Researcher: The target is a glutaredoxin domain-containing protein from Actinomycetes: MLVLFQRETCPDCKPVRELLTKLQISYLNINVPKPREERHELIRTTGSKFIPALVDGATVIPGKLRENADIIAYLKERFGDPDEVAPRADTAVDTQPEPVA

The starting minibinder is: QVRLAELAPDEERPPYLSIRGEPFEFDYLEDFERALARLFREEGVSREEIRAILRIIYRTYAREPYREEQRRVFRRVLGIQ

Computed backbone of the complex, before any changes:
């Protein structure tokens, strides 16, 4: 069961909520206090006072100030990218420049 | 009965459960607990994980500047002592 620590007014939280909805993932939404120092359970659970933060069983993705990239990447990797068609077989492979360098 | 909105008035929404993209809103706290238990059974989540999640909810909201009355009701309804 996924748990999202967030606030409705946090701009970095909204894209995470929207992605979860697009993926039709069931989750528990926990709204944390506005003062960061009062977010005791968030800090206890994730080690960070920042949001958004995600808990997926034993996997914890702590919040970072003004950033949500780790959570978005995790969700897309685990549940799929709702905006992508599986392009790796035909077209996306050329984005790997490593063999030349 | 305690409405979820009364646990986090003003600037924040109370905890809510999104079930496969559908938000479970405006329900009483007791209904939220029952919906969570159902979801865990259907999603294959253990009883231990349910207890851990309920503990997170309790500790999160018991430490916010809620009214003491709402905090007491929250603890009673969730069965956490």
């Amino acid at each position: 069961m996924l748990v999202l620590f967030q606030r409705e007014t946090c701009p970095d939280c909204k894209p995470v909520r929207e992605l979860l909805t697009k993926l039709q993932i069931s989750y528990l939404n926990i709204n944390v206090p506005k003062p960061r120092e009062e977010r005791h359970e968030l800090i206890r659970t994730t080690g960070s006072k920042f949001i958004p933060a995600l808990v997926d069983g034993a996997t914890v993705i702590p919040g970072k100030l003004r950033e949500n990239a780790d959570i978005i990447a995790y969700l897309k990797e685990r549940f799929g990218d709702p905006d992508e068609v599986a392009p790796r077989a035909d077209t996306a492979v050329d984005t790997q420049p490593e063999p030349v360098a | 009965q305690v409405r979820l909105a009364e646990l986090a008035p003003d600037e924040e929404r109370p905890p809510y459960l999104s079930i496969r993209g559908e938000p479970f809103e405006f329900d009483y706290l007791e209904d939220f607990e029952r919906a969570l238990a159902r979801l865990f059974r259907e999603e294959g989540v253990s009883r231990e994980e349910i207890r851990a999640i309920l503990r997170i909810i309790y500790r999160t909201y018991a430490r916010e500047p809620y009214r003491e009355e709402q905090r007491r009701v929250f603890r009673r309804v969730l069965g956490i002592q």

Modeller: All structures and binding outcomes here come from computation, not experiment.

Researcher: What does P15A/I19G do to the binder?

Modeller: It is predicted to weaken binding, so the starting design remains the baseline. Loop residue P15 grazes target N29 and I30, and I19, in the first strand, grazes target S26. The variant cannot be placed reliably. Both edits may loosen the backbone, but their effects cannot be separated.

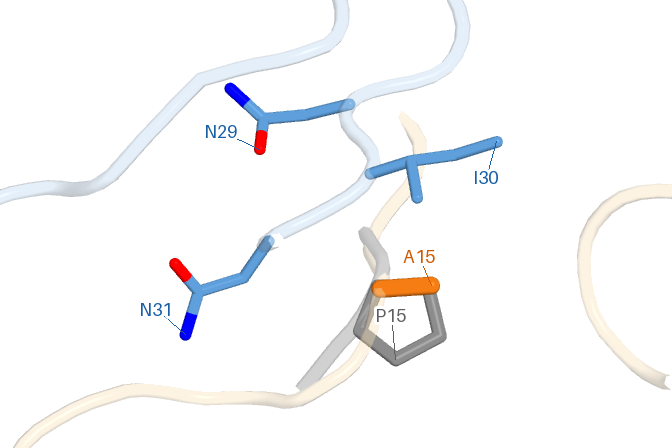
P15A near target N29, I30 and N31, with the old side chain gray, the new one orange and target residues blue. These views use one predicted model apiece and draw its polar contacts as dashes; some don't hold up in repeat predictions, and the text doesn't count them.

Researcher: And D10G/S18V/T60S?

Modeller: Predicted affinity is higher, and this becomes the baseline. Like serine, V18 pairs its backbone with target Y27 and rests against it; valine generally suits strands. S60, in the second helix, keeps target I30 and adds E41. Loop position 10 now brushes target R7 and K34, while binder R20 gains a backbone hydrogen bond to target Q24. No single edit can take the credit.

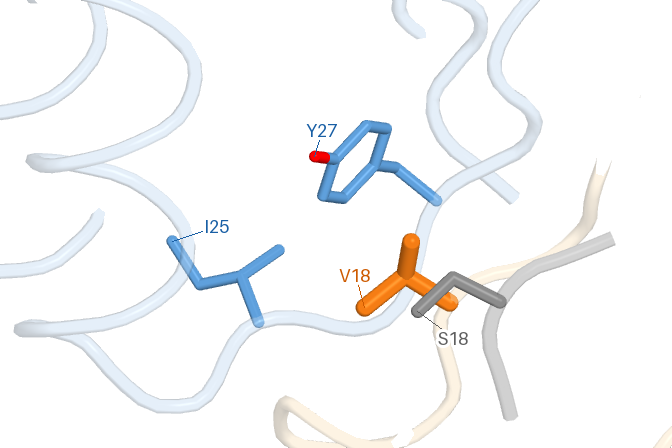
S18V beside target I25 and Y27.

Researcher: How does L7A/R20T fare?

Modeller: It is predicted to destabilize the complex greatly. Loop residue L7 has no lasting contact, whereas R20 makes backbone hydrogen bonds to target Q24 and S26. Threonine could in principle keep those, so a change in loop shape is possible, but no dependable model shows it.

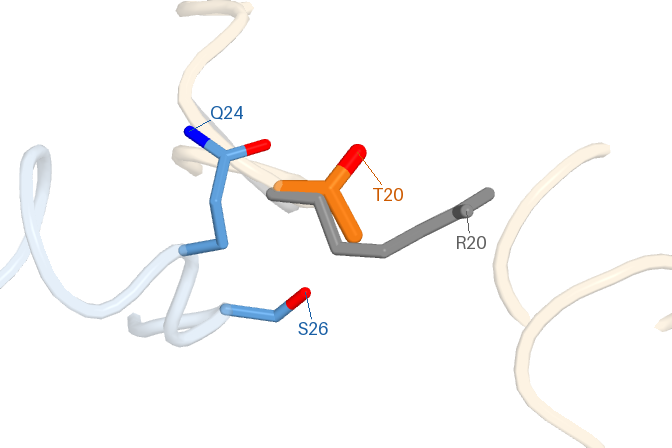
R20T with target Q24 and S26.

Researcher: What about P14N/I57Q?

Modeller: That step is predicted to be deleterious. The backbone hydrogen bond from loop residue P14 to target N31 fades to a light touch. In the second helix, I57 lies against target L28, and glutamine loses that contact, plausibly because a polar amide suits leucine poorly. Binder R20 also loses its bond to target Q24.

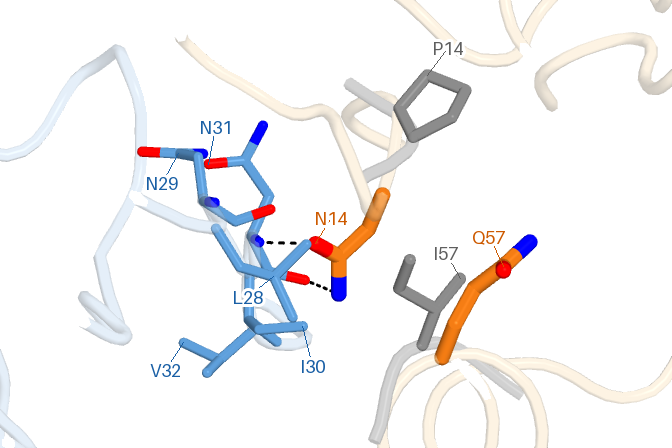
P14N/I57Q along target L28 to V32.

Researcher: What happens with L4F/E6N/I56K?

Modeller: Predicted affinity is much lower. Loop positions 4 and 6 engage the target neither before nor after. I56, in the second helix, sits against target V3, L28 and I30, while lysine meets target E41 instead. Leaving that hydrophobic patch is the likely cost, though I56K is not isolated.

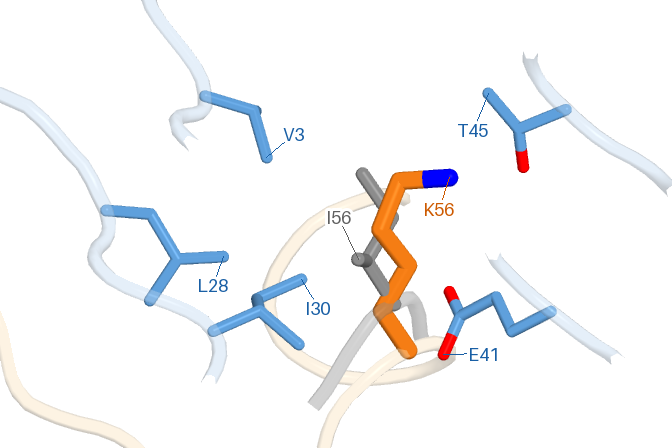
I56K among target V3, L28, I30, E41 and T45.

Researcher: And L7F alone?

Modeller: It is predicted to be neutral, so the baseline stays. Neither side chain at this loop position holds a contact with the target.

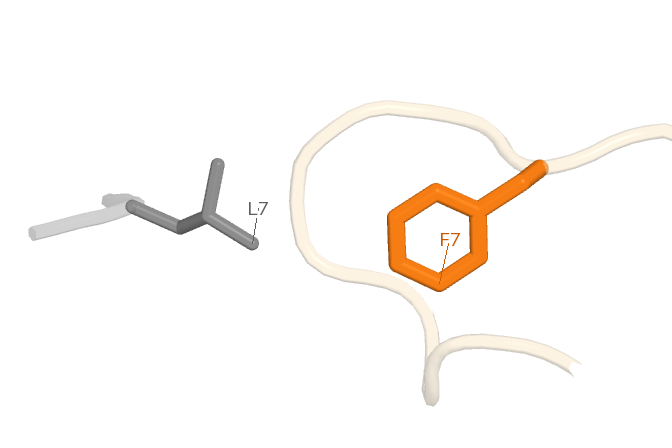
L7F, with the old binder overlaid on the new pose and no target residue near enough to draw.

Researcher: What comes of Q1F/Y16P/F26Y?

Modeller: It is predicted to weaken binding sharply, leaving no reliable bound arrangement. In the baseline, Q1 has no steady partner and F26 only skims target L28. Strand residue Y16, however, hydrogen-bonds to target E8 and N29 and pairs backbones with N29. Proline lacks both the phenol ring and the backbone NH, making it the main suspect.

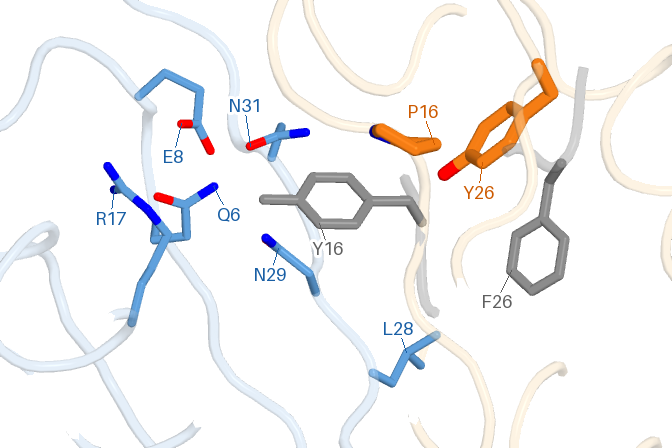
Y16P/F26Y with target E8, L28, N29 and their neighbours.

Researcher: How about V18I/I19R?

Modeller: The pair is predicted to be strongly deleterious. V18 pairs with target Y27 and I19 lightly meets target S26, but the variant's placement is uncertain. Added bulk or charge may disturb the binder's first strand.

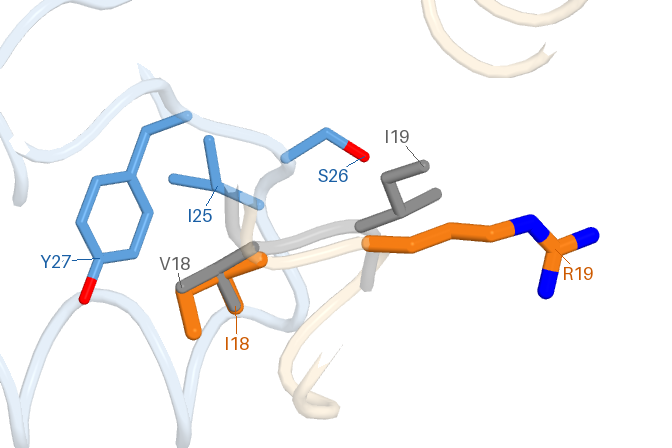
V18I/I19R beside target I25, S26 and Y27.

Researcher: What does L7K/Y16E/I19H give?

Modeller: Far lower predicted affinity, with no trustworthy pose. Glutamate removes the ring that Y16 lays against target N29 and could put a negative charge near target E8. Histidine also replaces I19, near target S26, and lysine the non-contacting L7, so the cause remains open.

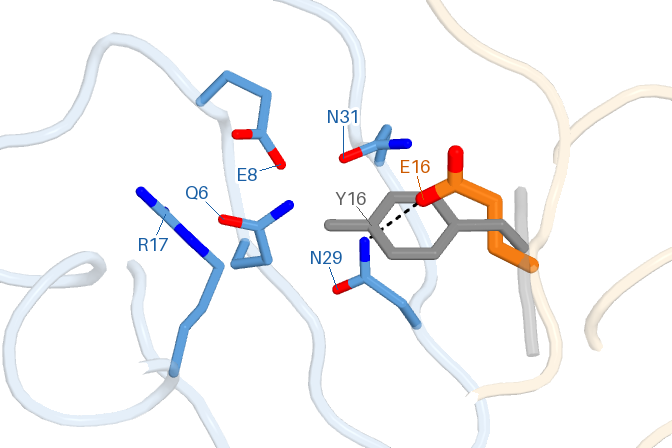
Y16E with target Q6, E8, R17, N29 and N31.

Researcher: And E6I?

Modeller: It is predicted to strengthen binding and joins the baseline. Neither residue at this loop position makes a steady target contact. Binder E11 newly settles against target P33, so the loop may shift, but no direct contact explains the gain.

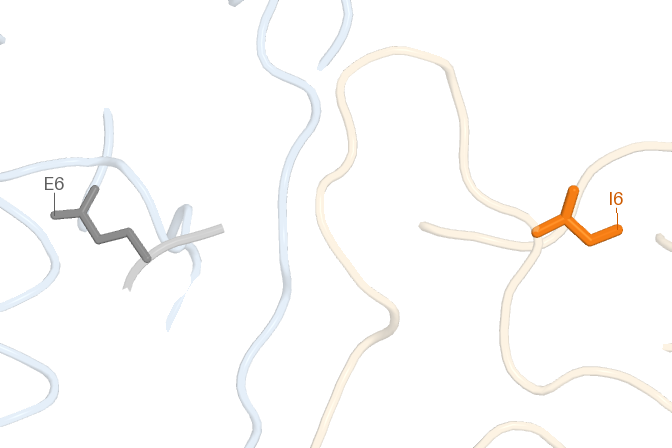
E6I, with the old binder overlaid on the new pose and no target residue within drawing range.

Researcher: What is the effect of I19L?

Modeller: This step is predicted to destabilize the complex severely. Both isomers only graze target S26. Elsewhere, binder G10 loses backbone hydrogen bonds to target R7 and K34, and binder E11 leaves target P33. Isoleucine branches next to the backbone, which may support the strand or fold in a way leucine cannot. That would also fit the glycine, arginine and histidine variants.

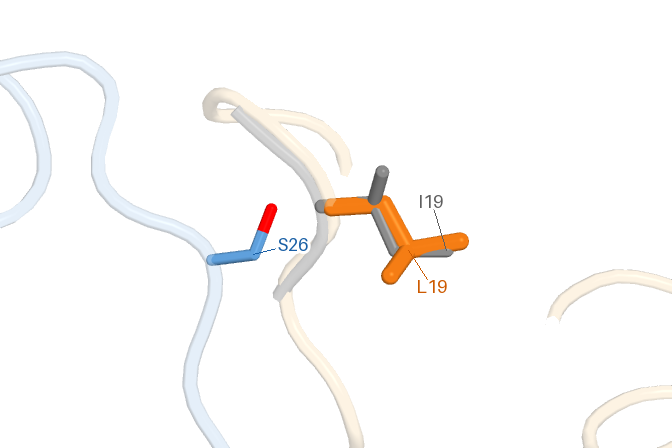
I19L near target S26.

Researcher: How does P23R/I50K compare?

Modeller: It is predicted to be beneficial and becomes the baseline. P23, in the second strand, has no steady partner, whereas arginine forms a salt bridge with target E8. Helix position 50 stays out of contact. Binder E12 replaces E11 against target P33, binder F40 and E43 reach target M1, and binder G10 loses its backbone bonds to the target. The charge pair plausibly helps, but it is not tested alone.

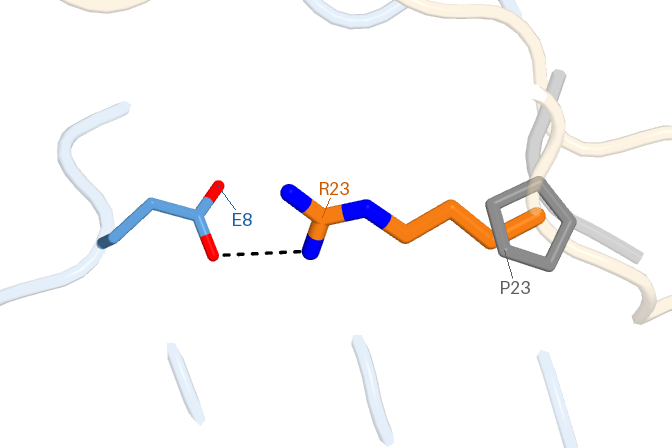
P23R with target E8.

Researcher: What about I6D/Q70L?

Modeller: The step is predicted to stabilize the complex, so both edits carry forward. Neither loop position 6 nor position 70, in the third helix, holds a target contact before or after. Binder R59 gains contact with target R44, and binder E43 leaves target M1. These shifts do not clearly explain the result.

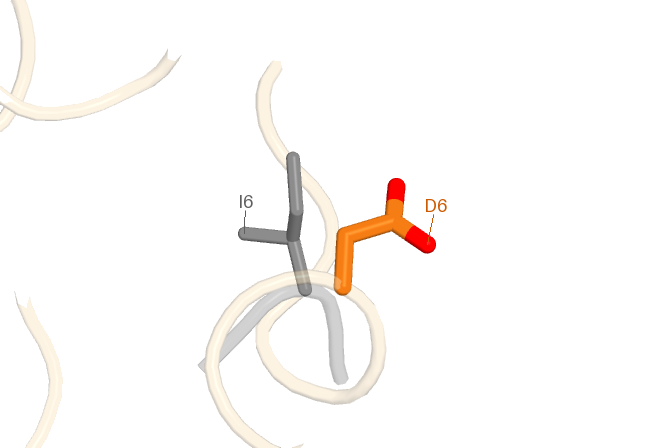
I6D, with no target residue close enough to show.

Researcher: And L17F/R23D/E49Q?

Modeller: Predicted affinity is far lower. Strand position 17 still rests against target L28, but D23 loses the salt bridge to target E8 and shares its charge. In the second helix, Q49 trades a hydrogen bond to target M1's backbone for contact with target G57. Binder Y16 and V45 lose packing against target E8 and M1, respectively. New contacts, including a salt bridge from binder R13 to target E8, apparently do not compensate.

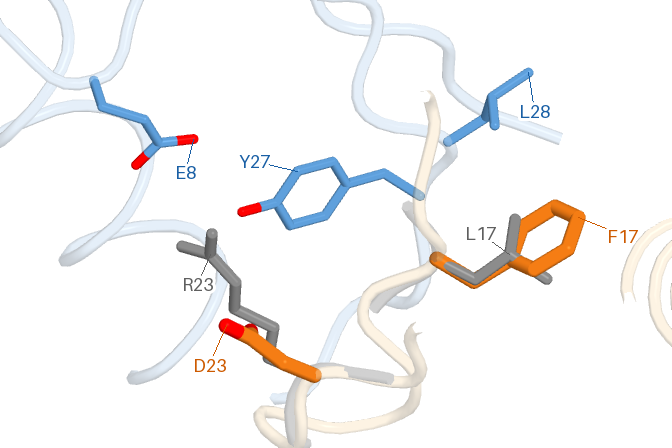
L17F/R23D with target E8, Y27 and L28.

Researcher: What does V18N do?

Modeller: Predicted affinity is essentially unchanged, and the baseline keeps valine. Asparagine retains the backbone pairing and packing with target Y27, as serine does, suggesting that the backbone matters most here. Binder Y16 loses packing against target E8, and binder R23 approaches the like-charged target R17, with no evident net cost.

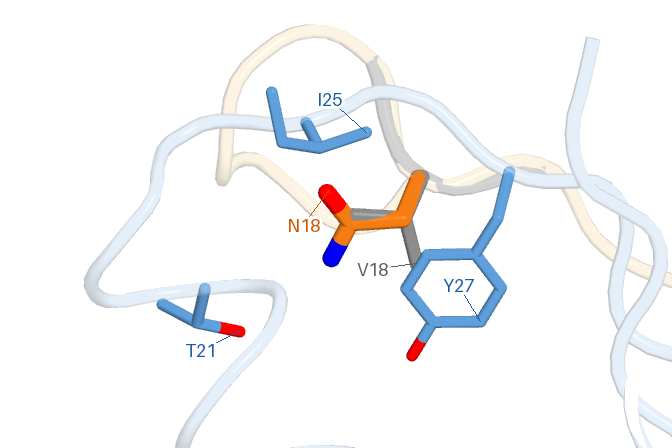
V18N near target T21, I25 and Y27.

Researcher: How does L17D/E49D turn out?

Modeller: It is predicted to weaken binding greatly. Where L17 sits against target L28, aspartate only brushes Y27 and L28, and its charge probably suits that nonpolar surface poorly. The shorter D49 loses the bond to target M1 and just skims G57. Binder R59 also loses its salt bridge to target E41, although binder E43 gains contacts with target M1 and S26.

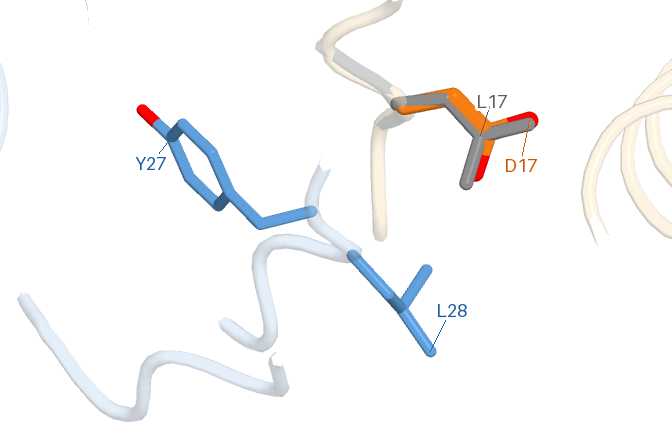
L17D beside target Y27 and L28.

Researcher: Which design is best overall?

Modeller: The one carrying E6D/D10G/S18V/P23R/I50K/T60S/Q70L. Its predicted affinity is far higher than the starting design's, and its interface is modelled with confidence: QVRLADLAPGEERPPYLVIRGERFEFDYLEDFERALARLFREEGVSREEKRAILRIIYRSYAREPYREELRRVFRRVLGIQ

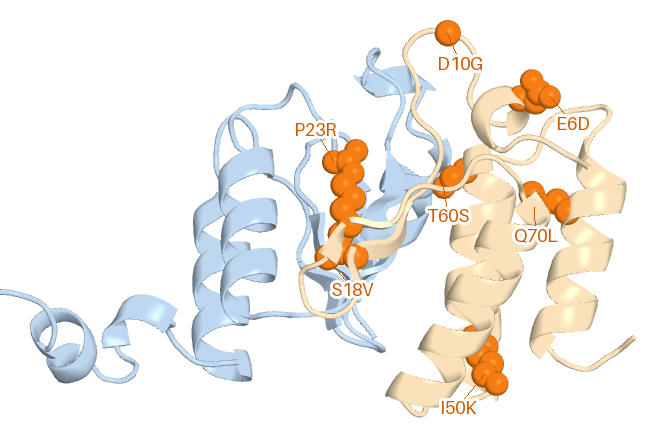
The final complex, with the target pale blue, the binder pale orange and side chains that differ from the start as orange spheres.

Researcher: What does this target want from a binder?

Modeller: The predictions favor a strand that pairs with target Y27 and N29, flanked by backbone hydrogen bonds from binder P14 and R20. They favor tyrosine at 16, leucine at 17 against target L28, and isoleucine at 19 despite its faint contact. Position 18 accepts valine or asparagine.

Alongside the strand, hydrophobic binder residues F32, I56, I57 and Y61 cover target F5, L28 and I30, while binder L39, F40, V45 and I53 surround target M1. Binder E49 hydrogen-bonds to the M1 backbone, and binder arginines 23 and 59 pair with target E8 and E41.

The predictions disfavor replacing I19, even with leucine. On the less certain evidence of combined edits, they also disfavor proline or glutamate at 16, aspartate at 17 or 23, changes to E49, and charged or polar residues at 56 and 57.